The target was a glutaredoxin family protein from Mycobacterium: MTPSAPRSGRRQVELLTRDGCAICLRVHAQLAELSRELGFELVSTDVDAAAAAGNAGLRAEFGDRLPVILLDGREHSYWEVDEARLRADLAG

The starting binder was a 116-residue nanobody (VHH): QLQLVESGGGLVQAGGSMRLSCAASGTITNYITGWHRQAPGKQRELVAKIFRGYMRYDDSVKGRFTISRDNTKNTVYLQMNSLKVEDTAVYYCAALDKDLTAEEYWGQGTQVTVSS

Predicted complex (target, then binder):
């Protein structure tokens, strides 16, 4: 039996963060609530940890404006969730 | 407690320019700082924010307003050009502590009135 694949329409929202970033925690909590409501997968990535593990690209591109919210790998907003636009983009 | 004091508001003719300043009582290096405005009978709305050379602007002011910041003077600026009557509002300086507390601090506001 084929397992239920991750739904092909399930989008990924990635929150880029750094240690010592208090607003990252607030943004994460907001995205977690939205994930439950809207059904997207939420992933949180510490850009310094990713760089230490061999992926410095996220820090190089986004590290100066954290927290950054990515939708399907593309920058969607930073510092705060653009909730209205996120809802619209996920509907389309 | 970070305190913010706005200055530079006043009366200006439509099409004119005005520069607002916001002096902070302490170091703002790690704060996201910016300006909001509230017109009579309306909700307070974002005008612009700045952190480490990254800026966000409300669509209604893009191309007309420029936010800037001098960390050595702990001062945030808003240059407003091509002013419209619709820009009439109380302008508030705000600072968000992104790292330690996520607390937001506000000034008392400065009135900007744009006459036709």
């Amino acid at each position: 039996m084929t397992p239920s694949a991750p739904r092909s329409g399930r989008r990924q929202v990635e929150l880029l963060t750094r240690d010592g970033c208090a607003i990252c925690l607030r943004v994460h909590a907001q995205l977690a609530e939205l994930s439950r409501e809207l059904g997207f997968e939420l992933v949180s990535t510490d850009v310094d940890a990713a760089a230490a593990a061999g992926n410095a690209g996220l820090r190089a591109e986004f590290g100066d404006r954290l927290p950054v919210i990515l939708l399907d790998g593309r920058e969607h907003s930073y510092w705060e969730v653009d909730e209205a636009r996120l809802r619209a983009d996920l509907a389309g | 407690q970070l305190q913010l004091v706005e200055s530079g508001g006043g009366l200006v003719q439509a099409g004119g320019s005005m520069r607002l300043s916001c002096a902070a009582s302490g170091t703002i290096t790690n704060y996201i700082t910016g300006w909001h405005r509230q017109a009579p009978g309306k909700q307070r709305e974002l005008v612009a924010k700045i952190f480490r050379g990254y800026m966000r602007y409300d669509d209604s002011v893009k191309g007309r307003f420029t936010i800037s910041r001098d960390n050595t003077k702990n001062t945030v600026y808003l240059q407003m050009n091509s002013l419209k009557v619709e820009d009439t509002a109380v302008y508030y300086c705000a600072a968000l502590d992104k790292d330690l507390t996520a607390e937001e601090y506000w000034g008392q506001g400065t009135q900007v009135t744009v006459s036709s």

The site comprised a helical stretch of the target (A22, I23, C24, R26), the adjoining loop residues G20 and C21, a strand running into a loop (S77, Y78, W79, E80, D82), and loop residues D64, L66 and P67. Numbering is sequential along each chain and follows no antibody scheme. Nothing was measured: all structures and binding outcomes are computational predictions.

Each mutant was built from and compared with the template, the best design up to that point. The first template was the starting nanobody, which could not be placed reliably on the target.

## Mutant 1: I50M/F51V

As long as I50M/F51V was included, the binder was predicted to underperform the template. These CDR2 substitutions made one side chain more flexible and took the aromatic ring from its neighbour. Neither design had a dependable pose, so contacts could not explain the decline.

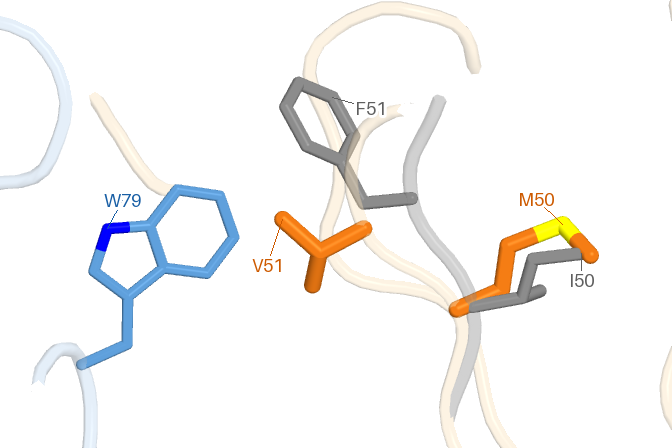
Binder I50M/F51V near target W79, with the old binder laid onto the new pose, old side chains in gray, new ones in orange and target residues in blue. Throughout, dashed lines are the polar contacts of just the one model drawn; the text goes by what most predictions agree on, which may be fewer bonds.

## Mutant 2: Y54W/T101F

With Y54W/T101F, the modelled complex seemed more loosely bound. Both substitutions added aromatic bulk, one in CDR2 and one in CDR3. The binder's placement remained uncertain, leaving the cause unclear.

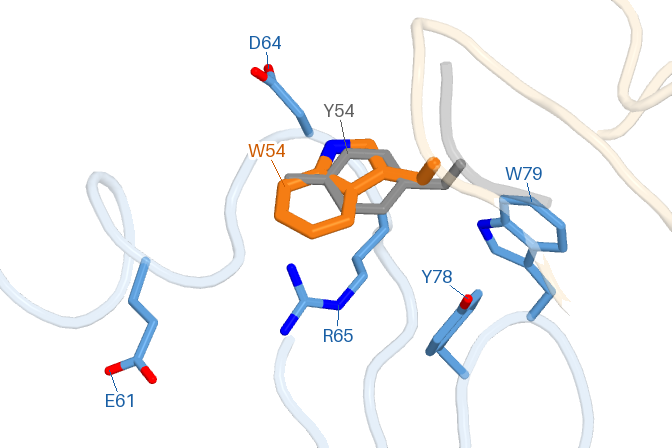
Binder Y54W with target E61, D64, R65, Y78 and W79.

## Mutant 3: Y54S/L96F

Where Y54S/L96F was made, the binder's predicted affinity slipped. This time CDR2 position 54 became small and polar, while CDR3 gained a ring. Again there was no trustworthy interface to interpret, and the starting design remained the template.

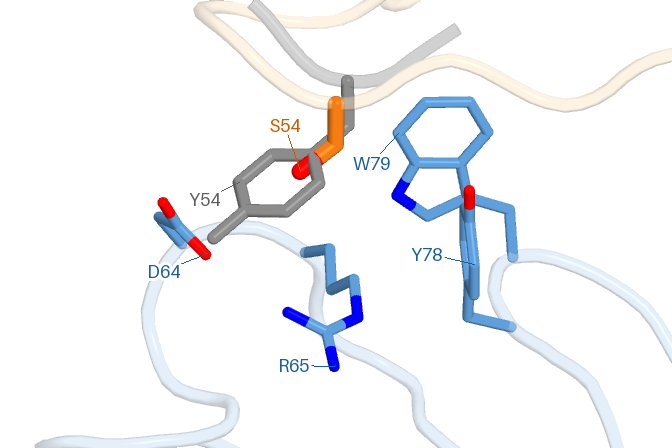
Binder Y54S beside target D64, R65, Y78 and W79.

## Mutant 4: K49L/K98V

Under K49L/K98V, computed affinity moved upward, and a well-defined pose emerged. In CDR2, L49 lay against target W79 and E80, while V98 in CDR3 formed backbone-to-backbone hydrogen bonds with target A22 and I23. Replacing two charged lysines with hydrophobic residues may have made these surfaces easier to bury. Both substitutions were carried forward.

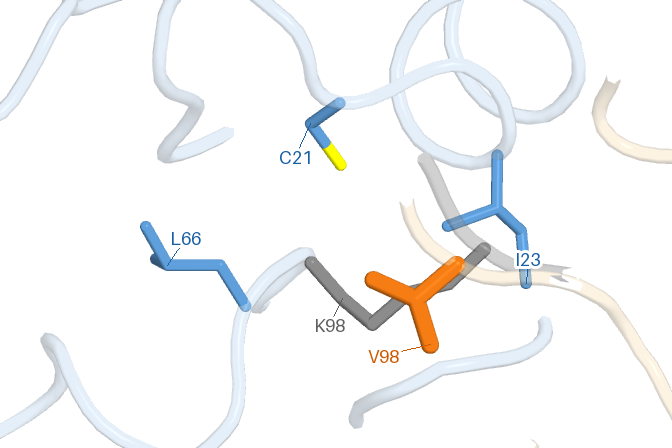
Binder K98V near target C21, I23 and L66.

## Mutant 5: F51Y/V98Y

With F51Y/V98Y included, the binder was expected to outbind the template. Binder Y51 rested on target W79, as F51 had. Binder Y98 kept valine's backbone bonds, added packing against target C21 and I23, and hydrogen-bonded to the backbone of target L66. Tyrosine plausibly suited this spot because its ring can cover nonpolar surface while its hydroxyl reaches a polar partner.

Elsewhere, binder I32 gained contact with target I23, and binder Y54 traded packing against target R65 for a hydrogen bond to target D64. Neither substitution could be credited alone, and both entered the template.

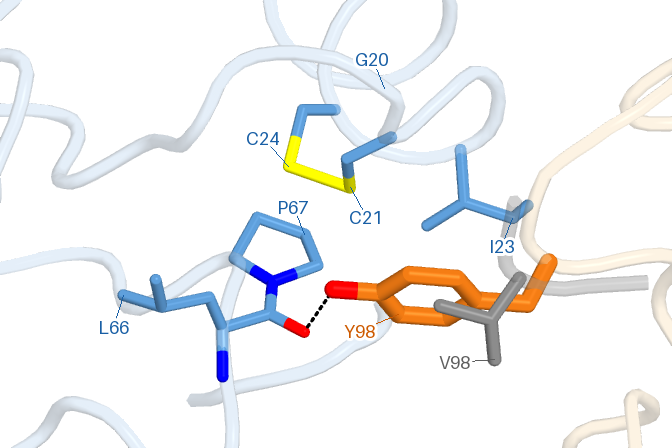
Binder V98Y among target G20, C21, I23, C24, L66 and P67.

## Mutant 6: M55L/Y98Q

With M55L/Y98Q, the predicted complex seemed far more loosely bound and lost its defined pose. In the template, M55 of CDR2 had hydrogen-bonded to target Y78 through its own backbone, which leucine could in principle also do. Glutamine, however, lacked the ring that had covered target C21 and I23. That made Y98Q the likelier cause, although it was not tested alone.

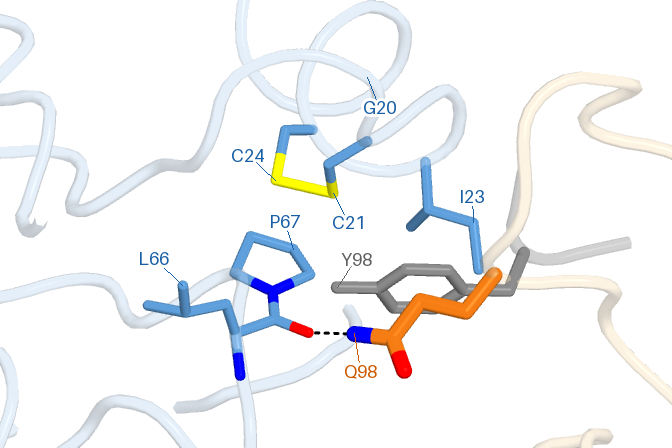
Binder Y98Q with target G20, C21, I23, C24, L66 and P67.

## Mutant 7: R56M/A102D

Where R56M/A102D was made, modelled affinity fell steeply, and the binder could no longer be placed reliably. In CDR2, R56 had hydrogen-bonded to the backbone of target Y78 and E80 while lying against Y78 and W79. Methionine's side chain cannot donate such bonds. In CDR3, A102 had fitted against target A22, I23 and R26, where aspartate may have been too large or too polar despite the nearby positive charge.

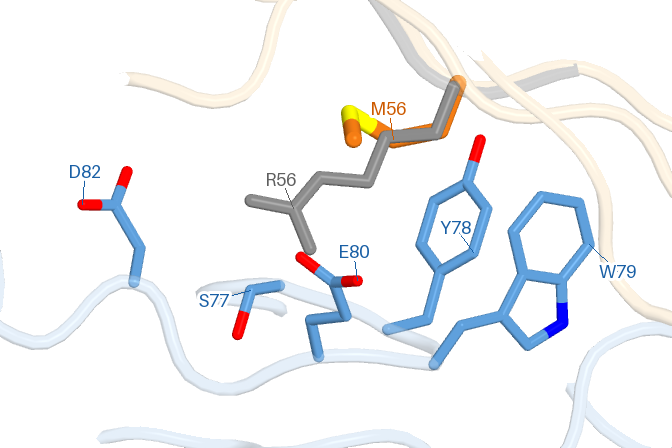
Binder R56M, laid onto the earlier design's pose, with target S77, Y78, W79, E80 and D82.

## Mutant 8: Y54G/E103I

Under Y54G/E103I, predicted affinity moved sharply downward, and the pose became uncertain. Glycine removed the side chain that had touched target D64 and W79 and hydrogen-bonded to D64, and it may also have loosened CDR2. Binder E103 had made no consistent target contact, so any effect of that CDR3 substitution was possibly indirect.

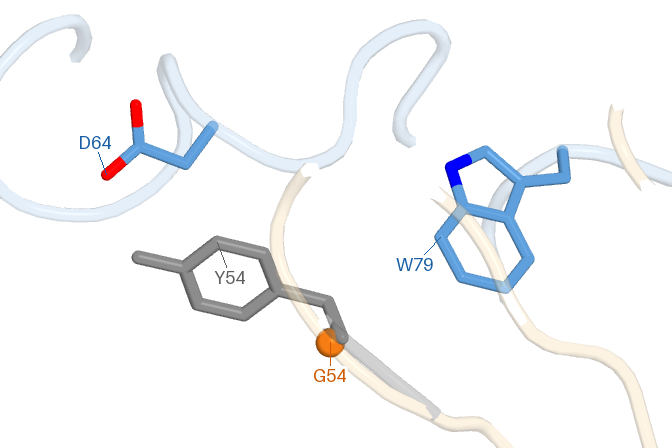
Binder Y54G, laid onto the earlier design's pose, beside target D64 and W79.

## Mutant 9: Y54A/D99Y

As long as Y54A/D99Y was included, the binder was predicted to outbind the template. Binder A54 kept contact with target W79 but gave up both interactions with target D64, which therefore appeared dispensable. In CDR3, Y99 only grazed target G20 and A22, as D99 had. The contacts did not explain the gain. Both substitutions were carried forward.

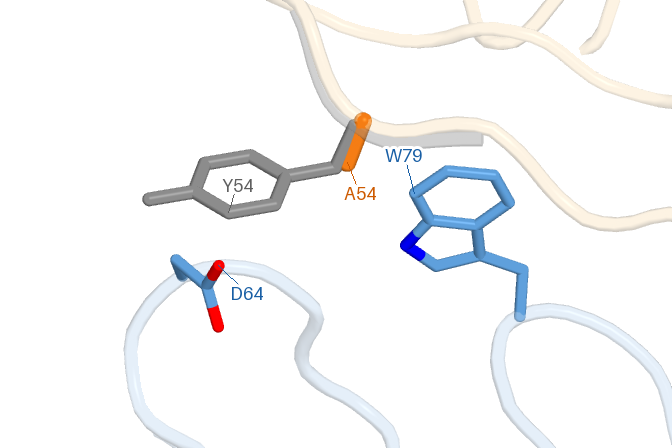
Binder Y54A beside target D64 and W79.

## Mutant 10: R56I/T101I

With R56I/T101I, the modelled complex seemed much more loosely bound and had no dependable pose. Isoleucine could not reproduce arginine's hydrogen bonds to the backbone of target Y78 and E80, whereas binder T101 had merely brushed target A22. Together with mutant 7, this suggested that binder R56 was an anchor.

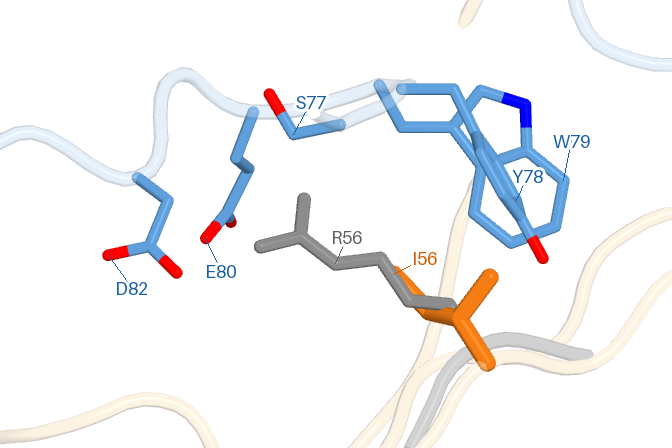
Binder R56I, laid onto the earlier design's pose, near target S77, Y78, W79, E80 and D82.

## Mutant 11: Y98F/E104D

Where Y98F/E104D was made, computed affinity dropped markedly, although both substitutions were conservative. Binder F98 retained the backbone bonds to target A22 and I23 and the packing against C21. It lost the hydrogen bond to target L66, along with packing against I23 and L66. In CDR3, the shorter D104 kept the salt bridge to target R26 but no longer packed against it. The missing hydroxyl, the shorter reach or both may have been responsible.

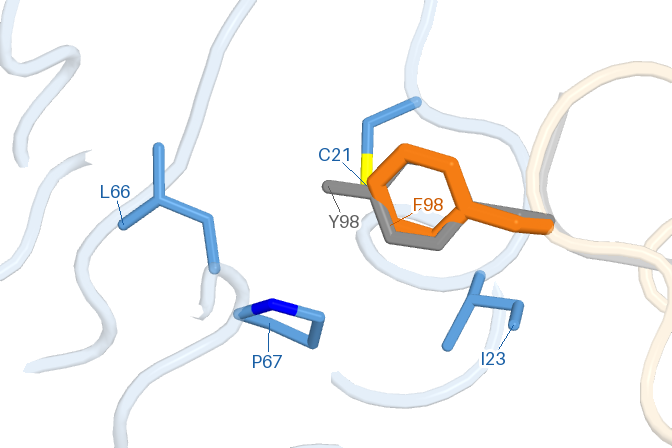
Binder Y98F among target C21, I23, L66 and P67.

## Mutant 12: Y51H/E104Q

Under Y51H/E104Q, the binder's predicted affinity moved downward. Binder H51 still met target W79, though with a smaller, more polar ring. Neutral Q104 lost glutamate's salt bridge and packing with target R26, and only skimmed R26 and E80. The lost charge pairing was a plausible cause, but histidine could have contributed.

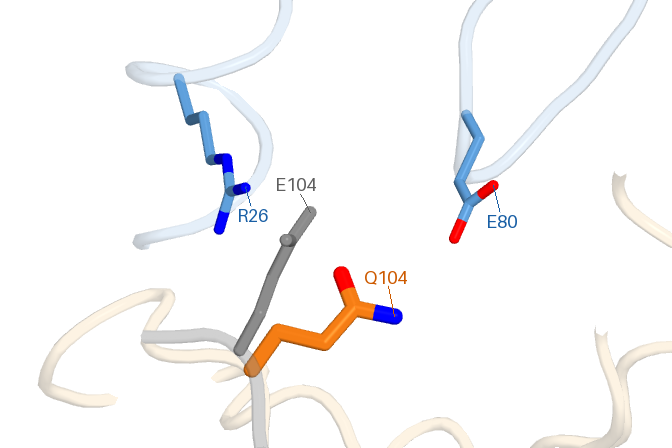
Binder E104Q with target R26 and E80.

## Mutant 13: I32L/L100G

With I32L/L100G included, the binder was expected to track the template closely. In CDR1, I32 had touched both target I23 and W79, whereas L32 reached only W79. CDR3 position 100 stayed in marginal contact with target A22, and binder A102 lost its backbone hydrogen bond to target R26. These losses were apparently minor or offset, and the template was left unchanged.

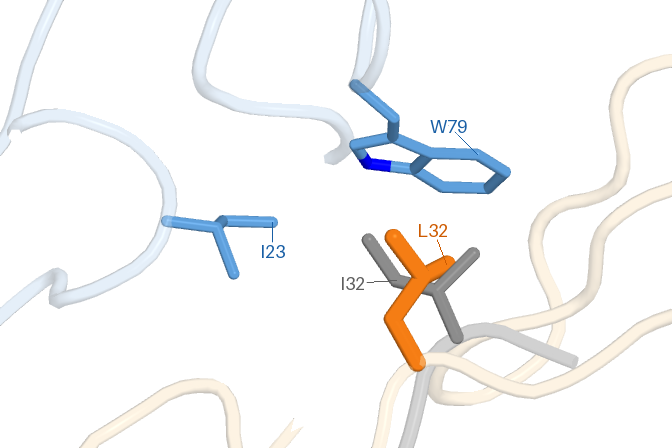
Binder I32L near target I23 and W79.

## Mutant 14: Y51W/R56E

With Y51W/R56E, the computed complex seemed far more loosely bound, and its pose was unresolved. Glutamate could not donate arginine's hydrogen bonds, and it would have brought negative charge near target E80 and D82. The larger ring at binder position 51 might also have crowded target W79.

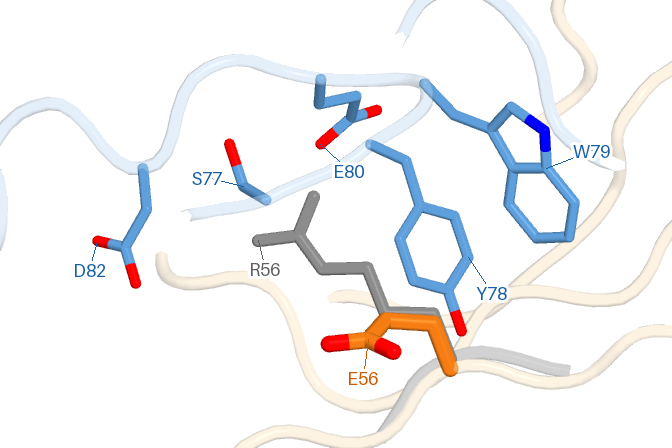
Binder R56E, laid onto the earlier design's pose, with target S77, Y78, W79, E80 and D82.

## Mutant 15: Y99S/E104Q

Where Y99S/E104Q was made, predicted affinity slipped. Binder S99 grazed target G20 and A22 just as tyrosine had, while Q104 replaced the salt bridge and packing with target R26 by a hydrogen bond. A second decline with E104Q, now with a different partner substitution, suggested that target R26 preferred a charged counterpart.

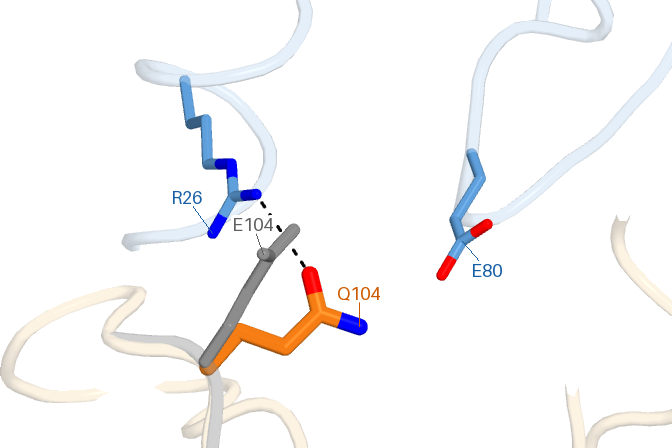
Binder E104Q beside target R26 and E80.

## Mutant 16: Y51M/Y99H

Under Y51M/Y99H, modelled affinity moved downward. Binder M51 still lay against target W79, and H99 turned a glancing contact into a hydrogen bond to the backbone of target G20. The contacts thus offered no clear reason, although flexible methionine may have matched the tryptophan less well than a flat ring did.

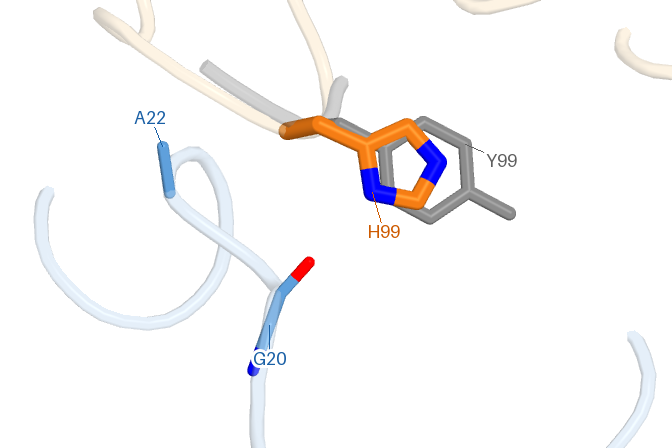
Binder Y99H near target G20 and A22.

## Mutant 17: Y51F/L96A

As long as Y51F/L96A was included, the binder was predicted to outbind the template. The restored F51 kept the packing against target W79, suggesting that a hydroxyl was unnecessary there. In CDR3, L96 had pressed against target I23, whereas A96 only brushed I23 and R26. The smaller residue may have eased crowding, but the contacts did not establish this. Both substitutions were retained.

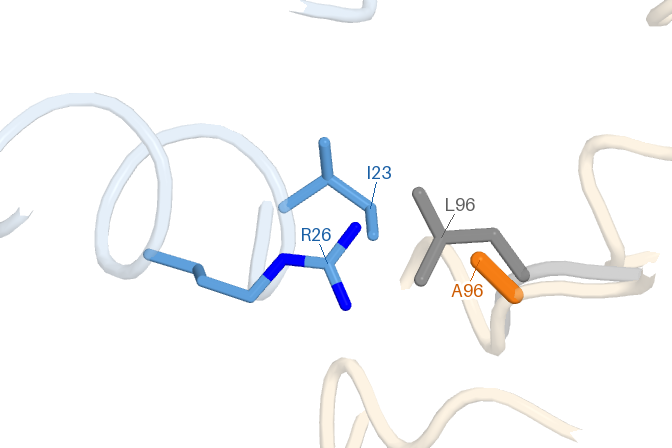
Binder L96A with target I23 and R26.

## Mutant 18: Y98E/Y99W

With Y98E/Y99W, the modelled complex seemed much more loosely bound, and the binder's placement became unreliable. Glutamate put a charge where a ring had covered target C21 and I23, and it removed the hydroxyl that had reached target L66. Binder Y99 had only skimmed target G20, C21 and A22, so Y98E was the stronger suspect, though tryptophan's bulk could not be excluded.

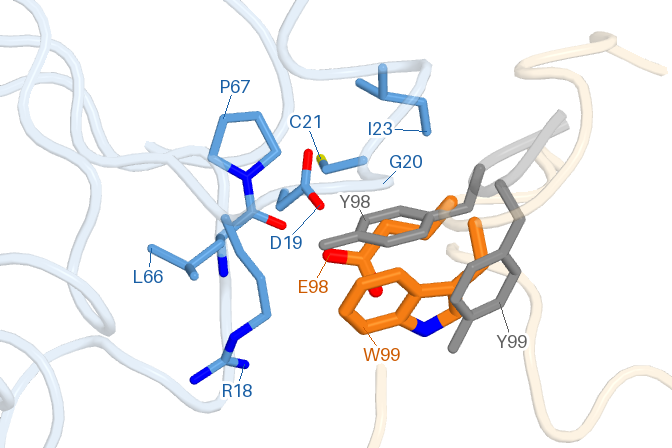
Binder Y98E/Y99W among target R18, D19, G20, C21, I23, L66 and P67.

## The final design and the target's preferences

The best design was mutant 17: QLQLVESGGGLVQAGGSMRLSCAASGTITNYITGWHRQAPGKQRELVALIFRGAMRYDDSVKGRFTISRDNTKNTVYLQMNSLKVEDTAVYYCAAADYYLTAEEYWGQGTQVTVSS

It differed from the start by K49L/Y54A/L96A/K98Y/D99Y and was predicted to bind far better, with a confidently modelled interface.

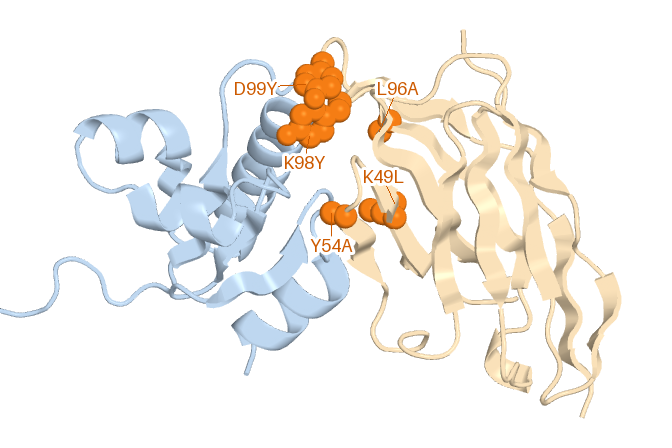
The whole final complex, with the target in pale blue, the binder in pale orange and side chains that differ from the start as orange spheres.

The predictions favored a binder that held two patches of the target. Around target W79, they favored a hydrophobic cluster of binder I32, L49, F51 and A54. Polar contacts bordered it: framework H36 hydrogen-bonded to target E80, the backbone of binder M55 to target Y78, and binder R56 to the backbone of both. Position 56 appeared to need arginine's long, hydrogen-donating side chain.

At the target's helix, the predictions favored tyrosine at binder position 98, with its backbone bonded to target A22 and I23, its ring against C21 and I23, and its hydroxyl reaching L66. The best design also had small alanines at binder positions 96 and 102, and glutamate at 104 to pair with target R26. Binder positions 99 to 101 made little contact.

The substitutions to avoid were chiefly those replacing binder R56 or Y98, since every such mutant fared far worse in prediction. Shortening or neutralizing binder E104, or introducing G54 or D102, also accompanied losses. Because every mutant changed two positions, these preferences for individual residues remain inferences.